# Nanobody designs against a Gemella PTS subunit IIA

The target is the PTS lactose/cellobiose transporter subunit IIA from Gemella, possibly one domain of it: MIKITSMRLIAYAGEAKSKYITAINKAKESQYEEAEKLCLEGDSSFSLAHKVHQKLLTRTANGEELDMDLLLIHAEDQLMSTELFRTLSREFIDLYKRI

Starting nanobody and initial baseline, numbered sequentially along the chain: QVQLQESGGGLVQAGGSLRLSCAASGRTSSIRYMGWFRQAPGTEREFVAAISRNGFLTYYADSVKGRFTISIDKAKNTVYLQMNSLKPEDTAVYYCAALRFASSKYAKFYWGQGTQVTVSS

Predicted structure:
Amino acid sequence: MIKITSMRLIAYAGEAKSKYITAINKAKESQYEEAEKLCLEGDSSFSLAHKVHQKLLTRTANGEELDMDLLLIHAEDQLMSTELFRTLSREFIDLYKRI
Amino acid sequence: QVQLQESGGGLVQAGGSLRLSCAASGRTSSIRYMGWFRQAPGTEREFVAAISRNGFLTYYADSVKGRFTISIDKAKNTVYLQMNSLKPEDTAVYYCAALRFASSKYAKFYWGQGTQVTVSS
């Protein structure tokens, strides 16, 4: 069902985002190896979100109806914000290493 | 209504490159995703790549990862597929697709006419 799919997307993206944010905090503490490890763990969770979302898009392309509800819209927003944190976490780690 | 126009297909030798383009026109402001599917004779249409309108999310079929790159020019409402290291197995009709999120209850896919890509050995 679309609500279960949306909840999975939110959960996986949220877990990834939490890892990326924690990685930035570890970099603030000069724990760069731990920060890098957390980014990789975030990538694993985000990969699961990507797989679920790619399946949803493919099923819709094959003719399955896609109901637009608030939970799906929220899930889409979480995917976008988590991608931003994936990029920013790397940039912040690089920044903290130099200052 | 969304109209999609593909270009850039053709004949190329294995190992070569092609760049496909797809321009969207019509009610383009509600497009959330654009992408590419392909279909070879005697097979089902298969997913190739997709990109979100803002460029943040990209998806690739496993068979094309590392060889194909999808990109989007928001100002031109145009999606591109850079296809490198082409193989005979990539021979297919490539269809541009757009997923439109309407303000109503539905999301709907729109399709282009297709452009032939032929990779000779």

All structures and binding changes here come from computer modelling, and none is measured.

Design 1. S104D replaces a CDR3 serine that only grazes target M68. Modelled against the target, the variant shows essentially no change in affinity. D104 finds no stable partner, and binder F101 slips off target L66. Position 104 probably contributes little, and the baseline stays.

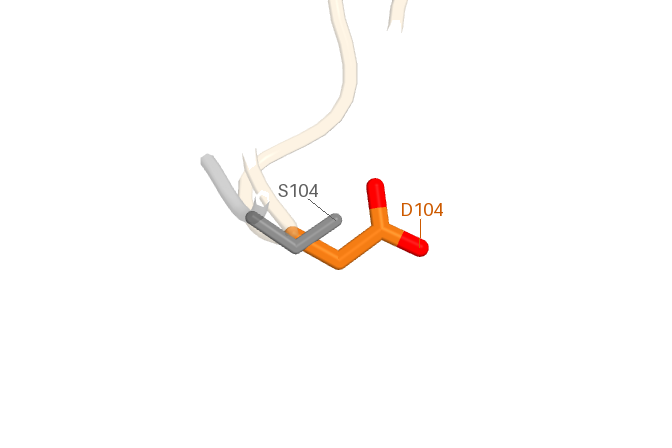
S104D, with no target residue near enough to draw; in the close-ups, old side chains are gray, new ones orange and target residues blue. Here and below, any dashes link polar atoms that lie close in one sampled model; the description keeps to bonds found in a majority of the models.

Design 2. R32E reverses the charge of a CDR1 arginine that forms a salt bridge with target E76, and F101W enlarges a CDR3 ring resting on target L66 and M68. Given both replacements, the binder is predicted to bind worse. W101 keeps the old ring's partners, but E32 loses touch with the target. Placing an acid near another acid is the probable cost, though this pair alone cannot show it.

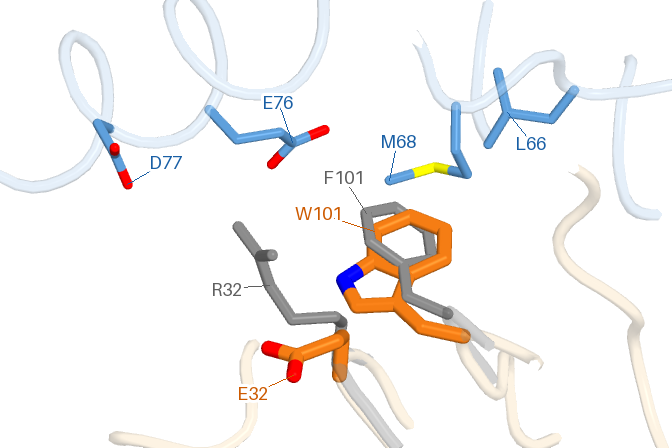
R32E and F101W with target L66, M68, E76 and D77.

Design 3. L99F replaces a CDR3 leucine in light contact with target L57, T60 and L66. With it, binding is expected to weaken sharply. F99 only brushes target L57, while binder Y106 leaves target E65 and binder A107 loses both its backbone hydrogen bond and its packing with target L66. New polar contacts, from binder R32 to target D77 and from the binder backbone to target H50 and Q54, do not compensate. The ring seems too bulky and may push CDR3 off the target loop.

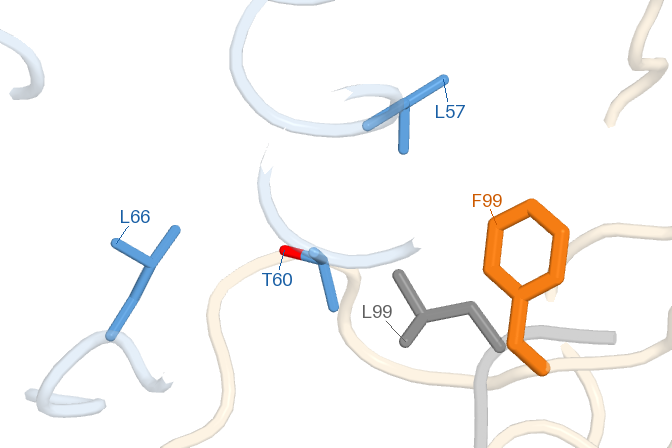
L99F with target L57, T60 and L66.

Design 4. F101W alone replaces the CDR3 phenylalanine lying against target L66 and M68. Predicted binding surpasses that of the baseline. W101 holds M68 and trades L66 for target I73, and binder R32 now also leans on M68. The broader ring probably covers this hydrophobic patch better, and the result points to R32E as the liability in design 2. This becomes the baseline.

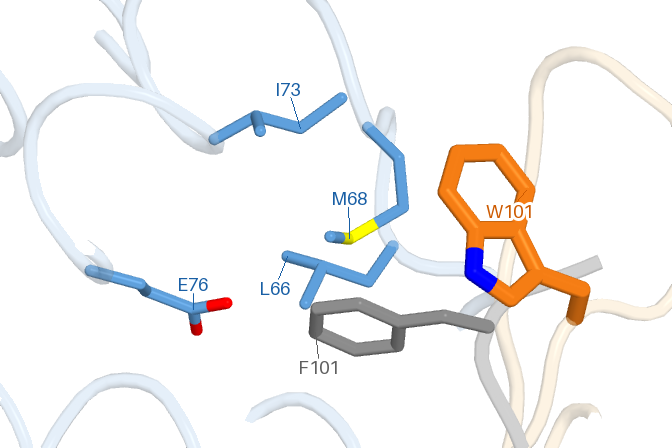
F101W with target L66, M68, I73 and E76.

Design 5. S52L and Y59R both lie in CDR2. S52 just reaches target M80, while Y59 lies across target H50, H53, Q54 and L57 and hydrogen bonds to H53. For this pair, predicted binding is far lower. No reliable bound arrangement emerges, so there are no new contacts to read. Losing the tyrosine's flat face or crowding position 52 could each be responsible.

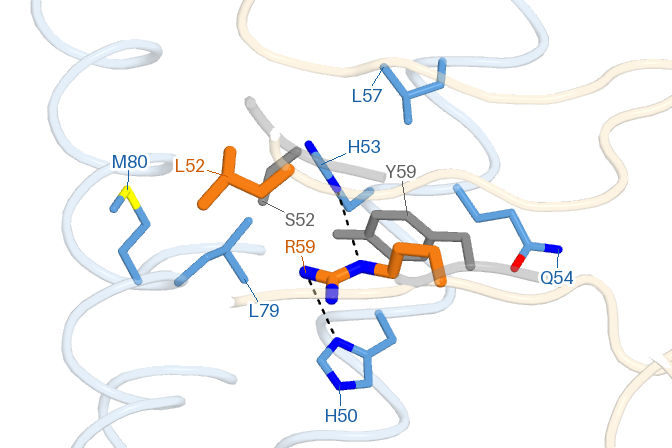
S52L and Y59R with target H50, H53, Q54, L57, L79 and M80.

Design 6. Y59F removes the hydroxyl that bonds to target H53, and F109Y adds one to a CDR3 ring seated on target T60 and A61. The modelled variant shows a loss in affinity. F59 keeps its packing but loses the hydrogen bond, and binder Y33 no longer rests against H53. Y109 keeps its seat, reaches target L57 and bonds to that residue's backbone. The weakened hold on H53 is the likelier cause, although the replacements are not separated.

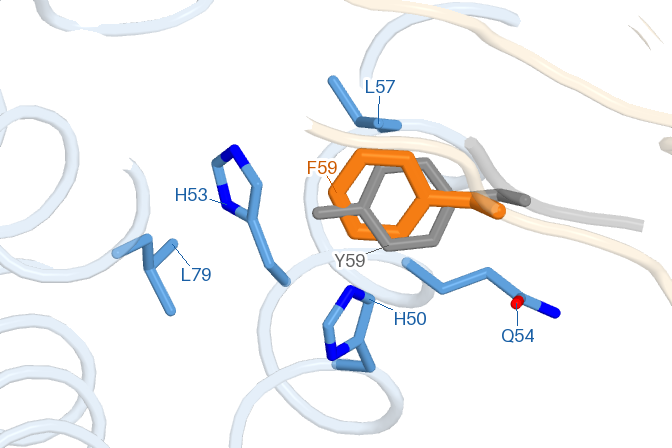
Y59F with target H50, H53, Q54, L57 and L79.

Design 7. L57F enlarges the binder's CDR2 leucine, which sits against target L79 and M80, and F109M removes the ring on target T60 and A61. With both, the binder is predicted to bind much worse. The model cannot place it with confidence. A rigid ring may not fit at binder position 57, or flexible methionine may be a poor substitute at 109.

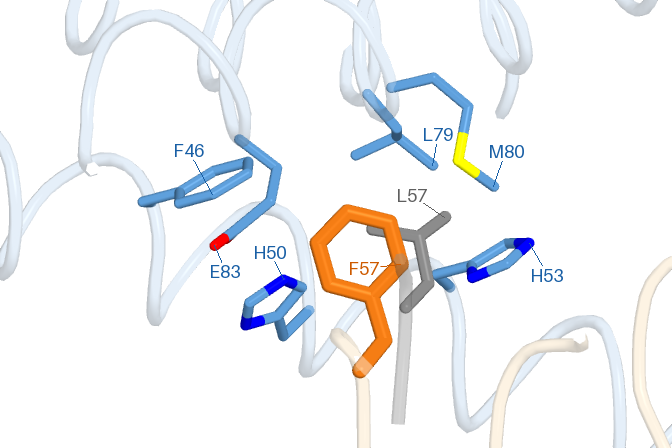
Binder L57F with target F46, H50, H53, L79, M80 and E83.

Design 8. S104G and A107I alter CDR3. S104 has no stable partner in the baseline, whereas A107 touches target M68 and forms a backbone hydrogen bond with target L66. When both are applied, modelled binding weakens greatly. G104 remains unengaged, and I107 touches M68 but loses the backbone bond. Binder Y106 leaves target E65 and D67, and binder R32 leaves M68. The branched isoleucine may pry the loops apart, though added flexibility from glycine could contribute.

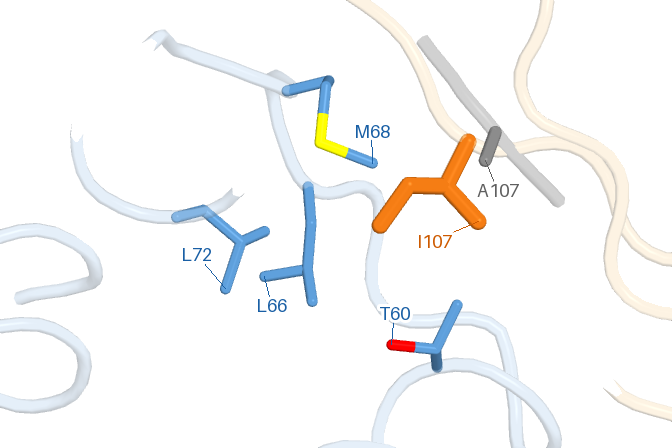
A107I with target T60, L66, M68 and L72.

Design 9. K108R replaces a CDR3 lysine that has no lasting contact with the target. Computed binding exceeds that of the baseline. R108 settles against target E65. Arginine's longer reach and broad, positively charged end probably suit this acidic loop, although the modelled contact is packing and not a salt bridge. The baseline now carries F101W and K108R.

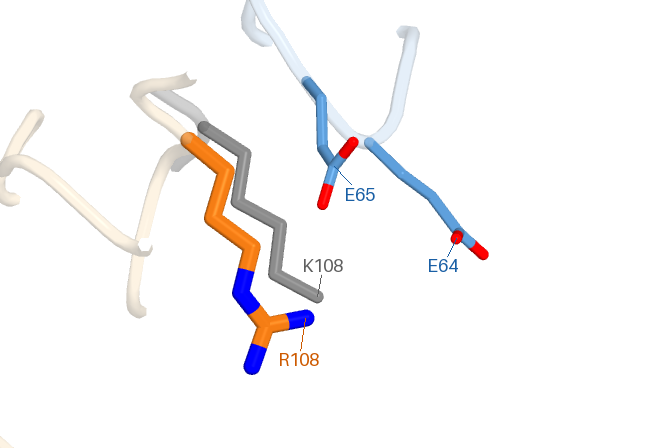
K108R with target E64 and E65.

Design 10. A107G removes the methyl group touching target M68, at the residue whose backbone bonds to target L66. For A107G, predicted binding is lower. The backbone bond survives and binder Y33 gains a hydrogen bond to target H53, but position 107 loses M68. The methyl probably fills a small space and helps keep the loop in shape.

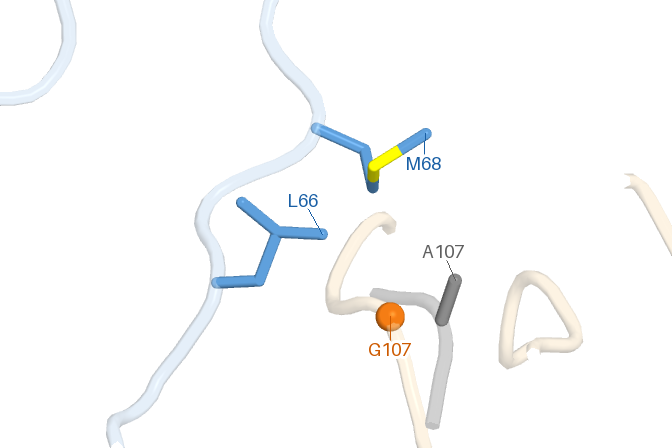
A107G with target L66 and M68.

Design 11. W101F restores phenylalanine in place of the tryptophan on target M68 and I73, and Y106P replaces a CDR3 tyrosine lying along target E65 and D67. The variant shows a computed drop in affinity. F101 trades I73 for target E76, and P106 keeps only E65. Binder K105 loses its backbone bond to M68 and binder R32 its contact there, though binder Y33 bonds to target H53. The reversal undoes an earlier gain, and proline may also distort the loop.

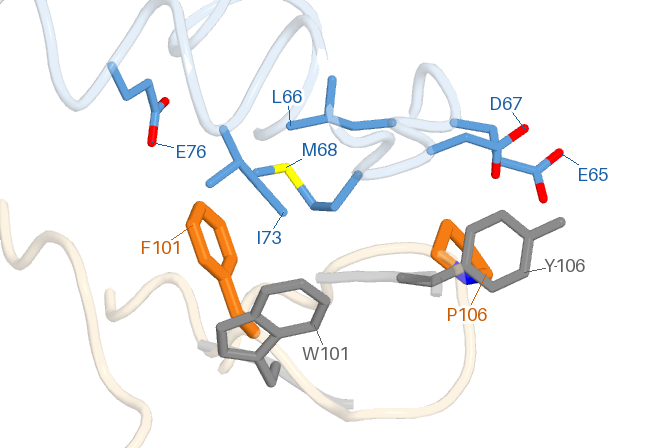
W101F and Y106P with target E65, L66, D67, M68, I73 and E76.

Design 12. Y33S shortens a CDR1 tyrosine that contacts target H53, L57 and E76 and hydrogen bonds to E76. L99F accompanies it, at the leucine grazing target L57, T60 and L66. Given these, the binder is expected to bind far worse. No dependable complex is predicted. Serine probably leaves a gap, but L99F was already very costly alone, so the share due to Y33S is unknown.

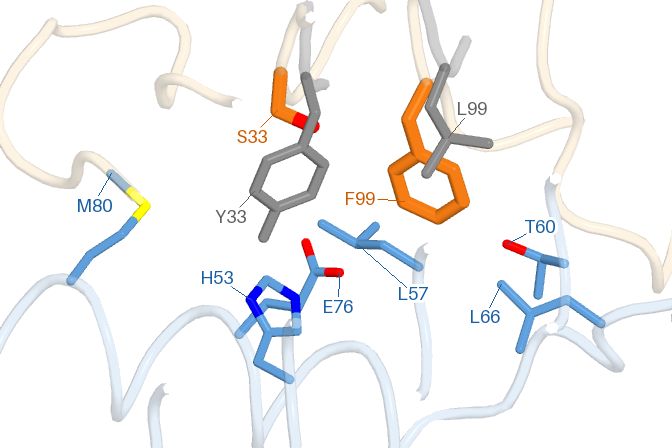
Y33S and L99F with target H53, L57, T60, L66, E76 and M80.

Design 13. R32Y replaces the arginine that touches target M68 and pairs with target E76, and F56L replaces a CDR2 ring that skims target M80 and E83. With both applied, binding is predicted to weaken. Y32 lies against M68 and E76 without a salt bridge, and binder Y33 loses its packing with E76. Binder L56 and N54 both settle on M80. As in design 2, the lost charge pair is a plausible cause.

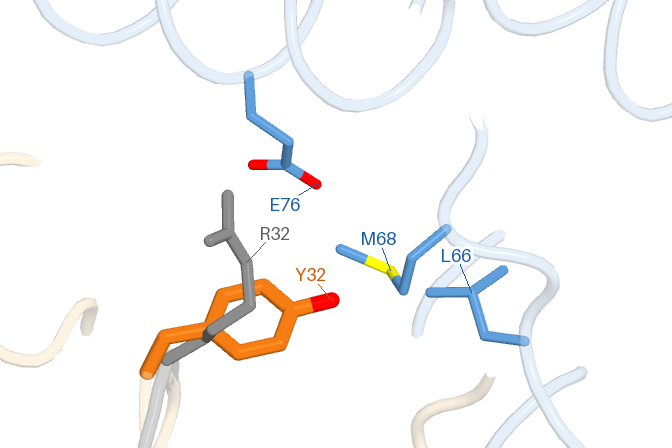
R32Y with target L66, M68 and E76.

Design 14. Y59H replaces the tyrosine spanning target H50, H53, Q54 and L57, and A107Y replaces the alanine beside target L66 and M68. Predicted binding trails that of the baseline by a wide margin. H59 hydrogen bonds to both target histidines but gives up Q54 and L57. Y107 touches L66 and M68 and bonds to target E76, yet loses its backbone bond to L66, and binder R32 leaves M68. The new side-chain bonds apparently cannot make up for the lost ring coverage and backbone pairing.

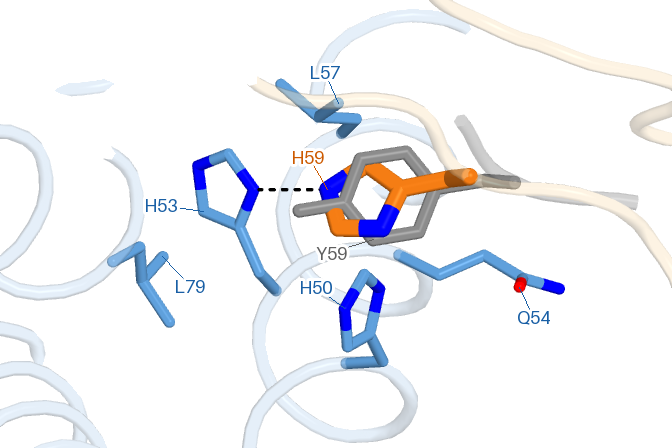
Y59H with target H50, H53, Q54, L57 and L79.

Design 15. Y106N replaces the CDR3 tyrosine lying along target E65 and D67. For Y106N, modelled binding is much lower. N106 only brushes target E65, L66 and D67, though binder A107 regains packing with L66. Even this acidic stretch seems to favor a broad ring over a short polar group.

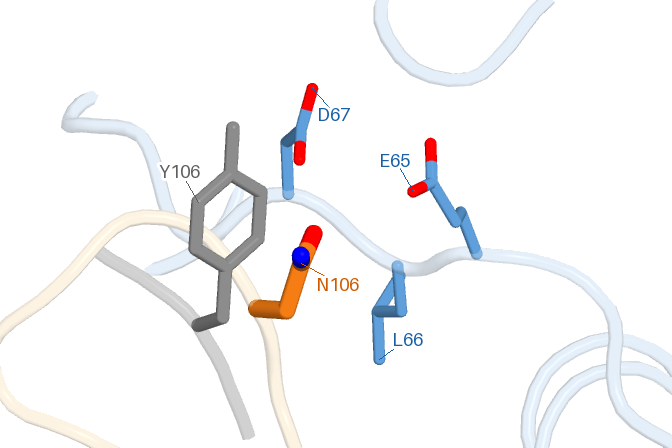
Y106N with target E65, L66 and D67.

Design 16. N54F replaces a CDR2 asparagine at the fringe of target M80. The variant shows a large predicted loss in affinity. F54 finds no stable partner and binder R32 leaves target M68, while binder Y33 gains a bond to target H53 and binder W101 reaches target E76. These shifts do not explain so large a loss; the asparagine may help shape the CDR2 turn.

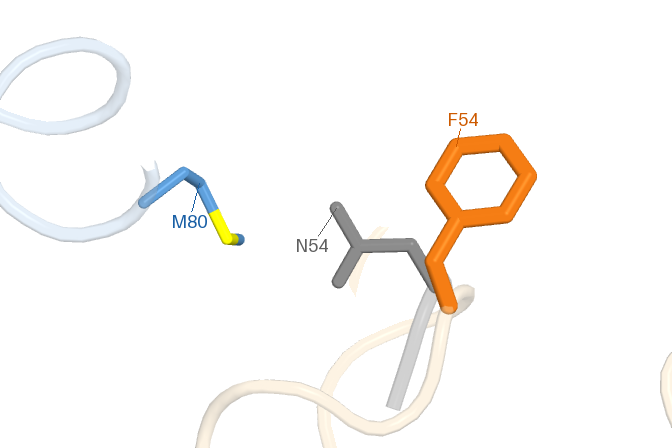
N54F with target M80.

Design 17. A107H replaces the alanine that touches target M68 and pairs by its backbone with target L66. Given it, the binder is predicted to bind far worse. H107 contacts both residues, but the backbone bond is gone, binder R32 leaves M68 and binder Y106 leaves target D67. Isoleucine and tyrosine here also came with loss of that bond, while glycine kept it, suggesting that bulk holds the backbones apart.

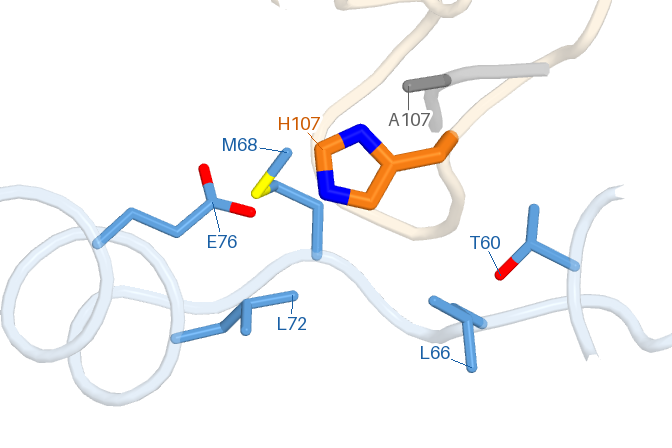
A107H with target T60, L66, M68, L72 and E76.

Design 18. F56I replaces the CDR2 ring skimming target M80 and E83, and F109Y replaces the CDR3 ring on target T60 and A61. With both applied, binding is expected to strengthen. I56 nestles against target M80, E83 and L84. Y109 keeps the old contacts and hydrogen bonds to the backbone of target L57, and the backbone of binder T58 bonds to target H50. Snugger packing and the added hydroxyl may both help, but neither replacement is tested alone. Both enter the baseline.

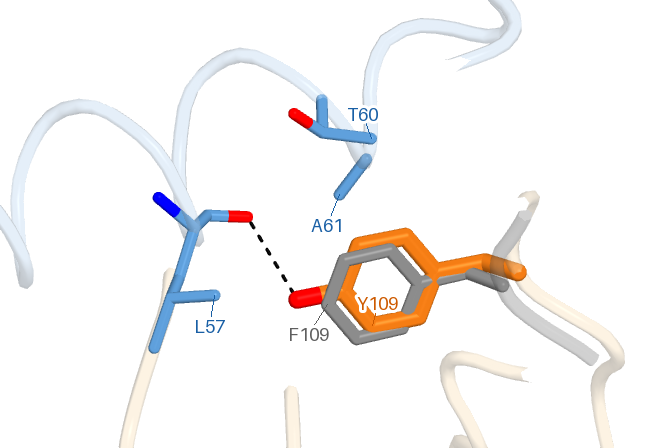
F109Y with target L57, T60 and A61.

Design 18 is the best overall, carrying F56I, F101W, K108R and F109Y, and is predicted to bind far better than the start, with a confidently modelled interface: QVQLQESGGGLVQAGGSLRLSCAASGRTSSIRYMGWFRQAPGTEREFVAAISRNGILTYYADSVKGRFTISIDKAKNTVYLQMNSLKPEDTAVYYCAALRWASSKYARYYWGQGTQVTVSS

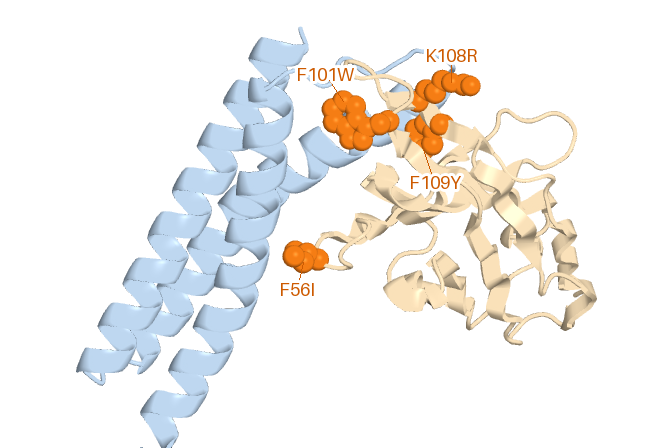
The final complex, with the target pale blue, the binder pale orange and side chains that differ from the start as orange spheres.

## What the target wants

Along the target loop from E65 to M68, the predictions favor close backbone pairing through binder K105 and A107. Alanine suits 107, where glycine gives up packing and larger residues disrupt the pairing. Around it they favor tryptophan at 101 for target M68 and I73, tyrosine at 106, and arginine at 108 beside target E65.

On the helices, they favor keeping binder R32 and Y33 against target E76, and binder Y59 with both its ring and its hydroxyl at target H53, though the replacements at these positions all came in pairs. The best design places aliphatic side chains, binder I56 and L57, on the patch around target M80. Binder Y109 covers target T60 and A61, and framework residues F37, R45 and W111, never varied, also meet A61.

The predictions argue against phenylalanine at binder positions 54 and 99, an acid at 32, a short polar residue at 106 and bulk at 107. New contacts seem to help most when they leave the loop's backbone pairing and the salt bridge to target E76 intact.